The target was muconolactone Delta-isomerase from Actinomycetes.

Target sequence: MTSHFIVQIELAAPDDLSAETLVSLRAQETVRARELAEAGALIRLWRIPTRWANIGLWAADDEAALRSTLDSLPLRSLMTITISPVVRHPSDPDGDCNQRTDQR

Starting nanobody, numbered sequentially along the chain: EVQLVESGGGLVQPGGSLRLSCAASGGTSDDDQMGWFRQAPGKEREFVAAIYPRSGISAYADSVKGRFTISADNSKNTAYLQMNSLKPEDTAVYYCAKVGEDFSADWGQGTLVTVSS

Every structure and effect reported here came from computational prediction of the interface, not from measurement.

## Variant 1: A59L + E101L

A59L + E101L, in the binder's CDR2 and CDR3, was predicted to destabilize the complex severely. A59 had rested against target V23 and S24, and the backbone of E101 had hydrogen-bonded to target W52. The variant could not be placed reliably, so neither leucine could be singled out. The starting sequence remained the working design.

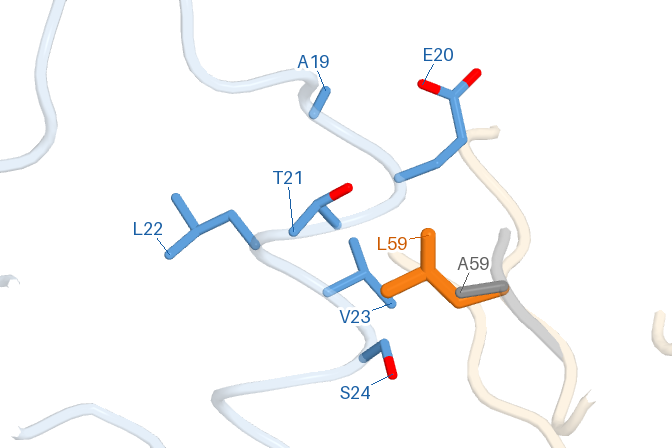
A59L, overlaid on the earlier pose, with the old side chain gray, the new one orange and target residues including V23 and S24 blue. Only one of the repeated predictions is pictured each time, with dashes for its possible hydrogen bonds; a bond that most other predictions lack is treated as absent in the text.

## Variant 2: S58D + F103D

The pair S58D + F103D was expected to reduce affinity greatly. S58 in CDR2 had only grazed the target, whereas F103 in CDR3 had nestled among target I9, E29, A33, L45, N54 and L73. No dependable pose emerged, but a carboxylate would plausibly be costly in that largely nonpolar pocket.

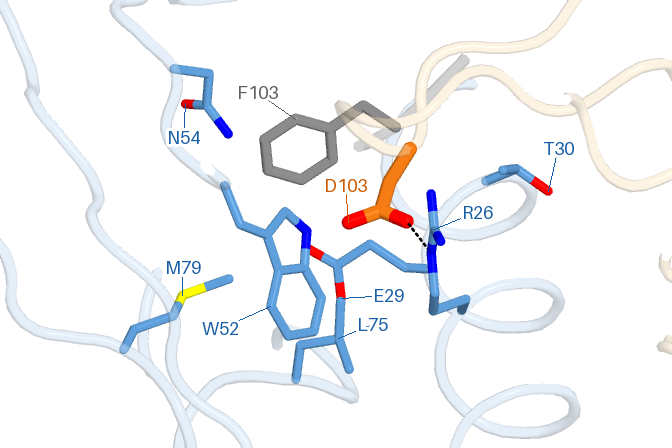
F103D beside target E29, T30 and N54.

## Variant 3: E101R + F103M

E101R + F103M, both in CDR3, was predicted to stabilize the complex and became the working design. R101 kept the backbone hydrogen bond to target W52 and now also lay against that tryptophan. M103 retained target E29, A33, L45 and L73, trading I9 and N54 for W58. Arginine pairs well with aromatic rings and flexible methionine adapts to pockets, so either mutation could have contributed.

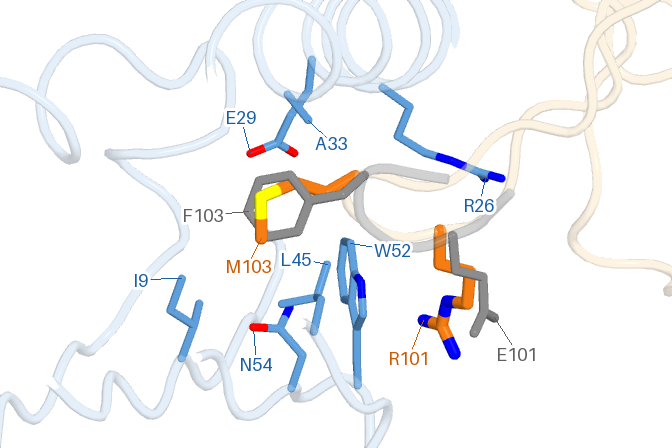
E101R + F103M with target E29, A33, L45 and W52.

## Variant 4: V99T + D102N

Also in CDR3, V99T + D102N was expected to hurt. T99 still touched target T30 but lost valine's packing and backbone hydrogen bond with target R26. N102 gained a hydrogen bond to the backbone of target A53 but gave up the salt bridge to target R47, while binder M103 lost target W58 and L73. Weaker engagement of either arginine may have mattered.

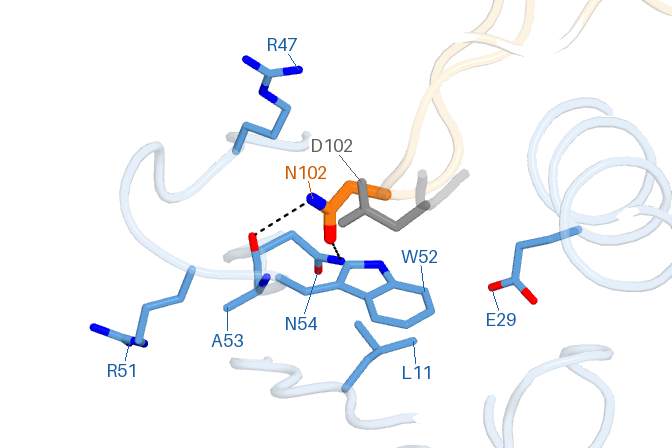
D102N near target R47, A53 and N54.

## Variant 5: G100S

A reduction in affinity was predicted for G100S in CDR3. The backbone hydrogen bond to target R26 survived, so the contacts did not explain the result. The loop may need a conformation that glycine adopts more easily.

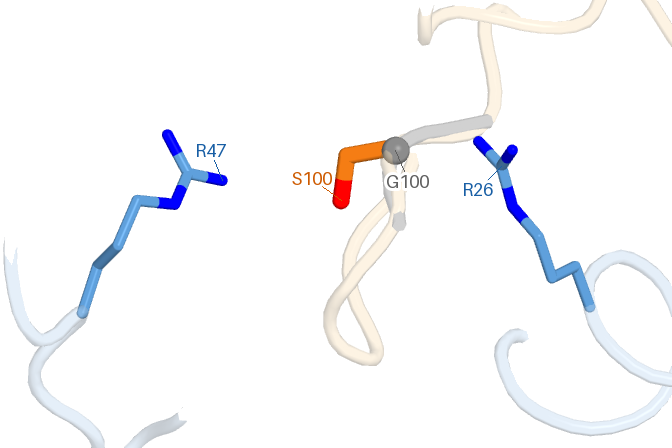
G100S with target R26 and R47.

## Variant 6: V99I

V99I was expected to enhance affinity and was carried forward. Isoleucine preserved valine's backbone hydrogen bond to target R26 and its packing against R26 and T30, and it also reached A27. The extra carbon probably filled a small gap against this target helix.

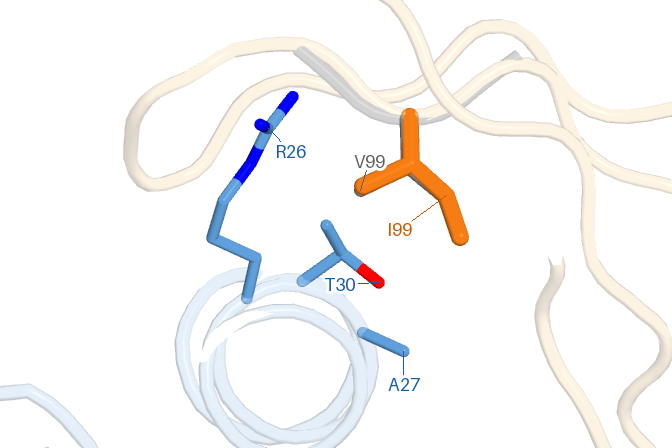
V99I against target R26, A27 and T30.

## Variant 7: R101D + D102I

R101D + D102I was predicted to destabilize the complex greatly. D101 took over the salt bridge to target R47 from position 102 but abandoned arginine's contacts with target W52. I102 settled against target L11, E29, W52 and A53. Binder Y52 gained a hydrogen bond to target R26, yet binder D31 and I99 lost their backbone bonds to it, suggesting that the pair disturbed how the loops held this arginine.

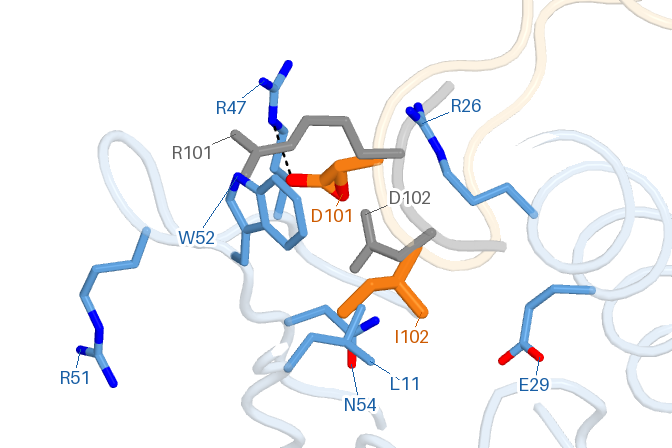
R101D + D102I among target L11, R26, R47 and W52.

## Variant 8: I51L + S58T

Predicted affinity was essentially unchanged by I51L + S58T, which was not kept. Both CDR2 positions stayed at the fringe, near target V23 and E20, where conservative changes plausibly mattered little. A new contact between binder I57 and target V23 brought no evident benefit.

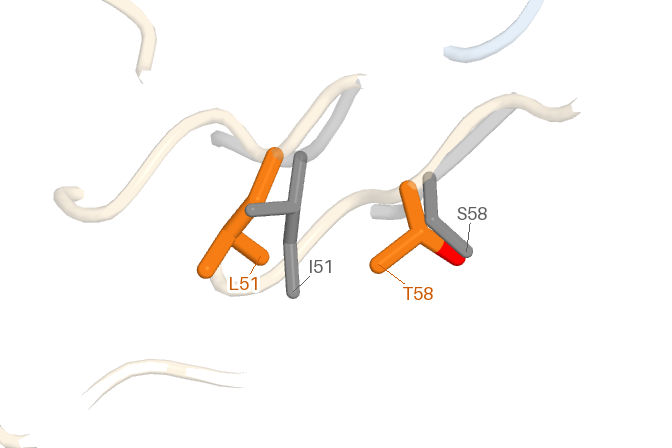
I51L + S58T, with no target residue near enough to draw.

## Variant 9: R101Q

On its own, R101Q was expected to hurt. Glutamine kept both the backbone hydrogen bond and the packing with target W52, leaving no lost contact to blame. One possibility is that arginine's positive charge added a cation–π attraction to the indole ring.

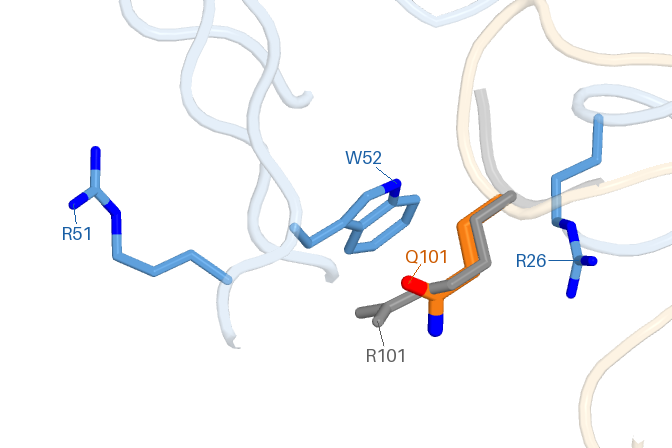
R101Q beside target R26, R51 and W52.

## Variant 10: Q33Y + A105L

Q33Y + A105L, in CDR1 and CDR3, was predicted to reduce affinity. Y33 stayed against target V23 and R26 without glutamine's hydrogen bond to the V23 backbone. L105 met target V31 and R34, whereas alanine had touched T30. The binder shifted, perhaps to accommodate the larger side chains, and its framework residue F37 lost target A27 while its D31 lost the bond to target R26.

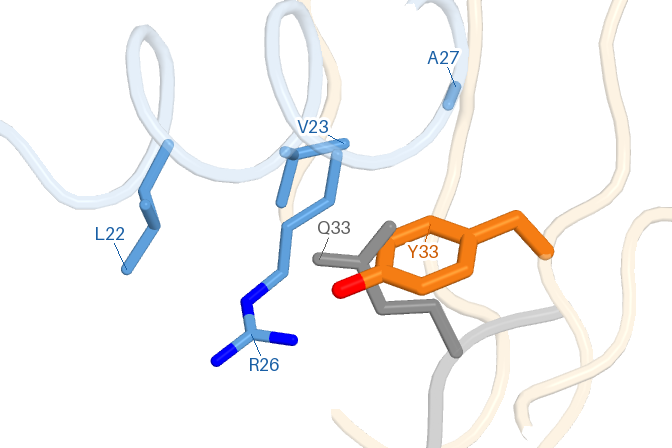
Q33Y in the double mutant, near target V23, R26 and A27.

## Variant 11: Q33Y

Q33Y alone was expected to hurt badly. Tyrosine exchanged the hydrogen bond to the backbone of target V23 for one to R26, and binder I99 lost both its backbone bond to target R26 and its contact with T30. The ring may have crowded the arrangement around R26. The milder loss alongside A105L suggested that the shifted pose had relieved some strain.

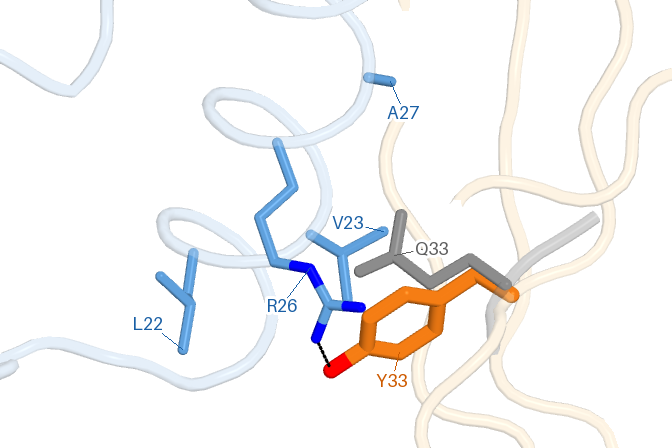
Q33Y alone, near target V23, R26 and A27.

## Variant 12: D31L

The CDR1 mutation D31L was predicted to destabilize the complex. The backbone of D31 had hydrogen-bonded to target R26, but leucine made no lasting contact. Aspartate may have positioned that backbone or attracted the arginine through its charge.

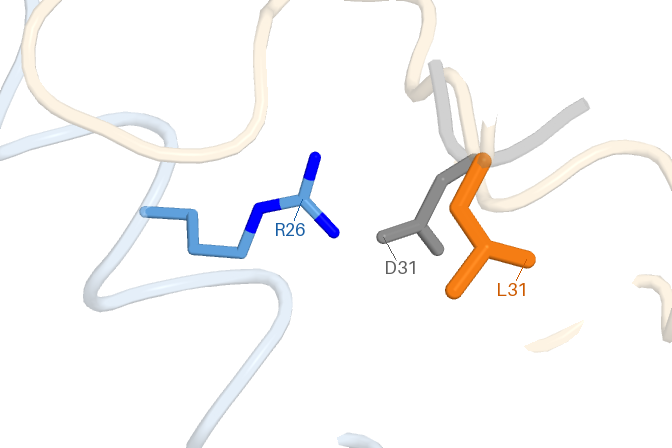
D31L with target R26.

## Variant 13: A59I

A59I was expected to reduce affinity. Alanine had fitted against target E20, V23 and S24, and isoleucine kept only V23 and S24. Despite some new contacts elsewhere, binder F47 lost target S24 and Q28, and binder D102 lost its salt bridge to target R47. The added bulk probably changed how the binder sat on the helix.

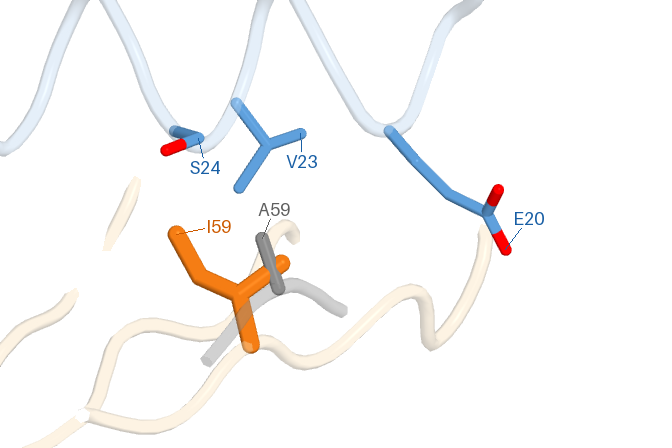
A59I facing target E20, V23 and S24.

## Variant 14: A59M + G100R

Severe destabilization was predicted for A59M + G100R. A59 had lain against the target helix, and the backbone of G100 had bonded to target R26. The new contacts could not be assigned with confidence, although the outcome agreed with the earlier penalties for enlarging either residue alone.

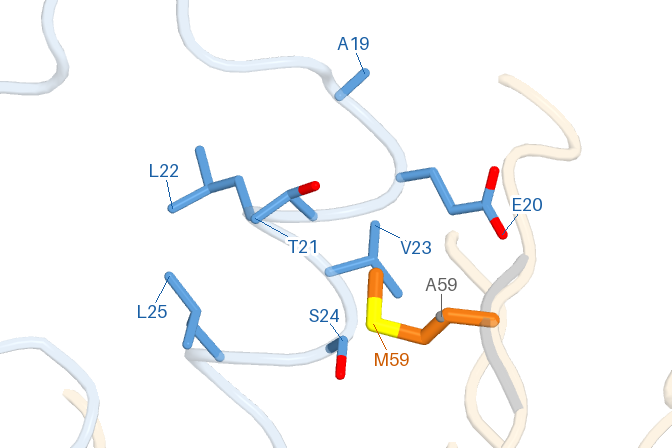
A59M, overlaid on the earlier pose, near target E20, V23 and S24.

## Variant 15: D102L + S104E

D102L + S104E was expected to help, and both CDR3 mutations entered the working design. L102 gave up aspartate's salt bridge to target R47 and hydrogen bond to N54, packing instead against target L11, E29, A53 and N54. E104 supplied a salt bridge to R47, which serine had only brushed. Together they appeared to add nonpolar contact while keeping the charge pair, and unlike variant 7 they left binder R101 in place.

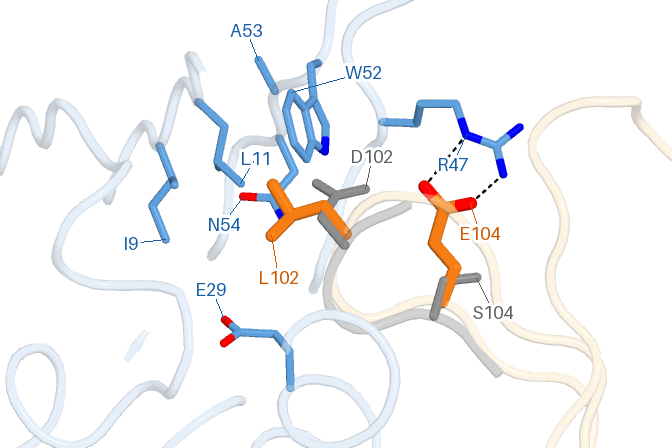
D102L + S104E among target L11, E29, R47 and A53.

## Variant 16: Q33N + Y52W

Q33N + Y52W left predicted stability about the same and was not adopted. The shorter N33 lost glutamine's hydrogen bonds and scarcely reached target V23 and R26. In CDR2, tryptophan merely skimmed target V23, as tyrosine had. Glutamine's bonds therefore seemed dispensable, although compensation from the second mutation remained possible.

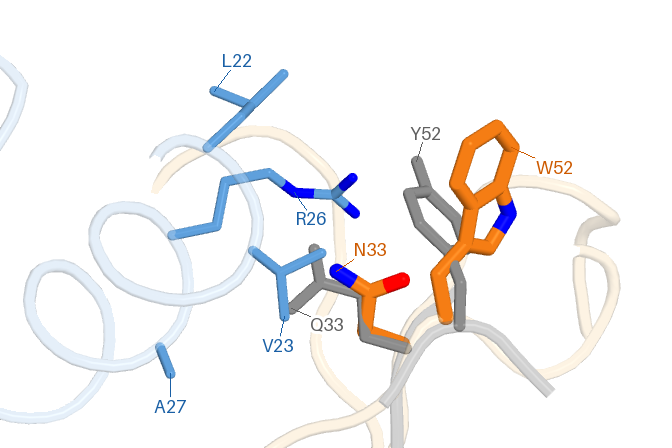
Q33N + Y52W near target V23 and R26.

## Variant 17: I99Q

I99Q was predicted to reduce affinity. Glutamine touched target A27 and T30 but lost isoleucine's packing and backbone bond with R26, and binder Q33 also lost its bond to that arginine. Like the earlier threonine, a polar residue seemed less able to hold this position against R26.

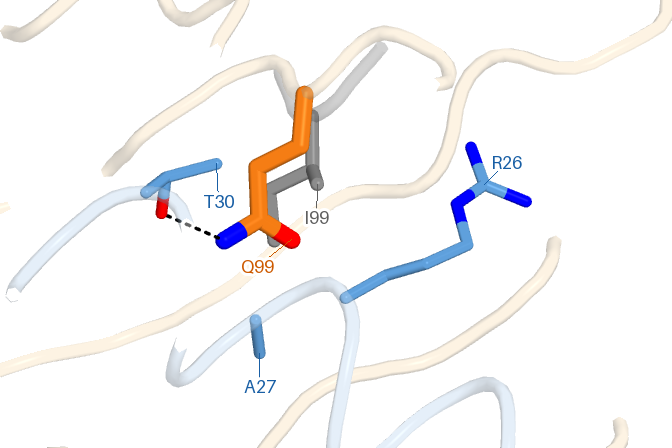
I99Q against target R26, A27 and T30.

## Variant 18: Q33L

Q33L was expected neither to help nor to hurt, so glutamine stayed. Leucine packed against target V23 and R26 without hydrogen bonds, while binder I99 gained target T30 and binder L102 gained target I9. Packing apparently could stand in for the polar contacts.

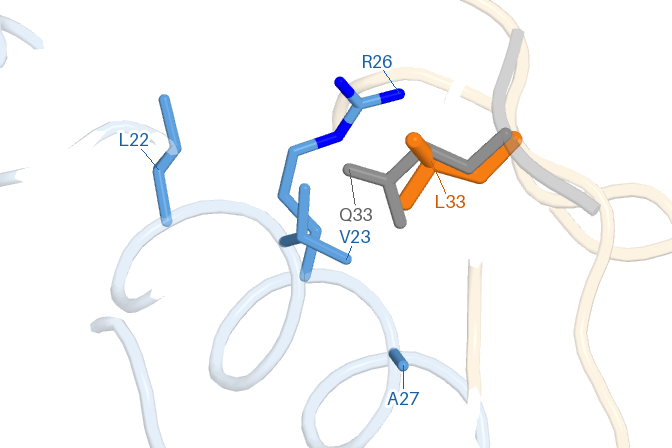
Q33L beside target V23 and R26.

## Variant 19: G100N + A105F

G100N + A105F was predicted to destabilize the complex sharply. G100 had bonded to target R26 through its backbone, and A105 had touched target T30. With no trustworthy pose, the cause was uncertain, though both mutations put bulk where small CDR3 residues had met the helix.

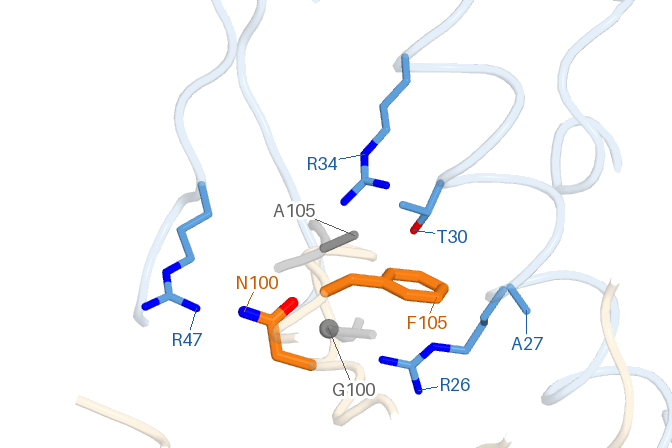
G100N + A105F with target R26, T30 and R34.

## The final design

The best design was variant 15, which carried V99I + E101R + D102L + F103M + S104E and was predicted to form a far more stable complex than the starting nanobody.

Final sequence: EVQLVESGGGLVQPGGSLRLSCAASGGTSDDDQMGWFRQAPGKEREFVAAIYPRSGISAYADSVKGRFTISADNSKNTAYLQMNSLKPEDTAVYYCAKIGRLMEADWGQGTLVTVSS

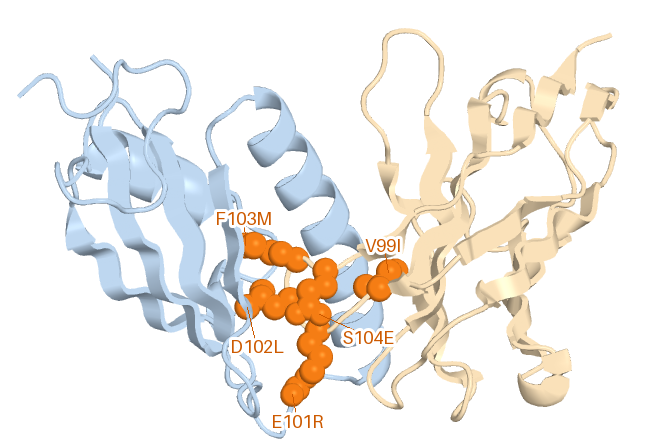
The final complex, with the target pale blue, the binder pale orange and the mutated side chains as orange spheres.

The predictions favored a binder that held target R26 through the backbones of D31, I99 and G100, while framework F37, F47 and W107 covered the same target helix. Every retained mutation lay in CDR3. That loop did best with isoleucine at 99 against the helix, arginine at 101 against target W52, and nonpolar side chains at 102 and 103 reaching target L11, L45 and L73. An acidic partner for target R47 completed the set, with E104 favored in combination with L102.

The predictions disfavored enlarging binder A59 or G100, making position 99 polar, replacing R101 with glutamine or D31 with leucine, and placing tyrosine at 33, where glutamine or leucine served about equally well.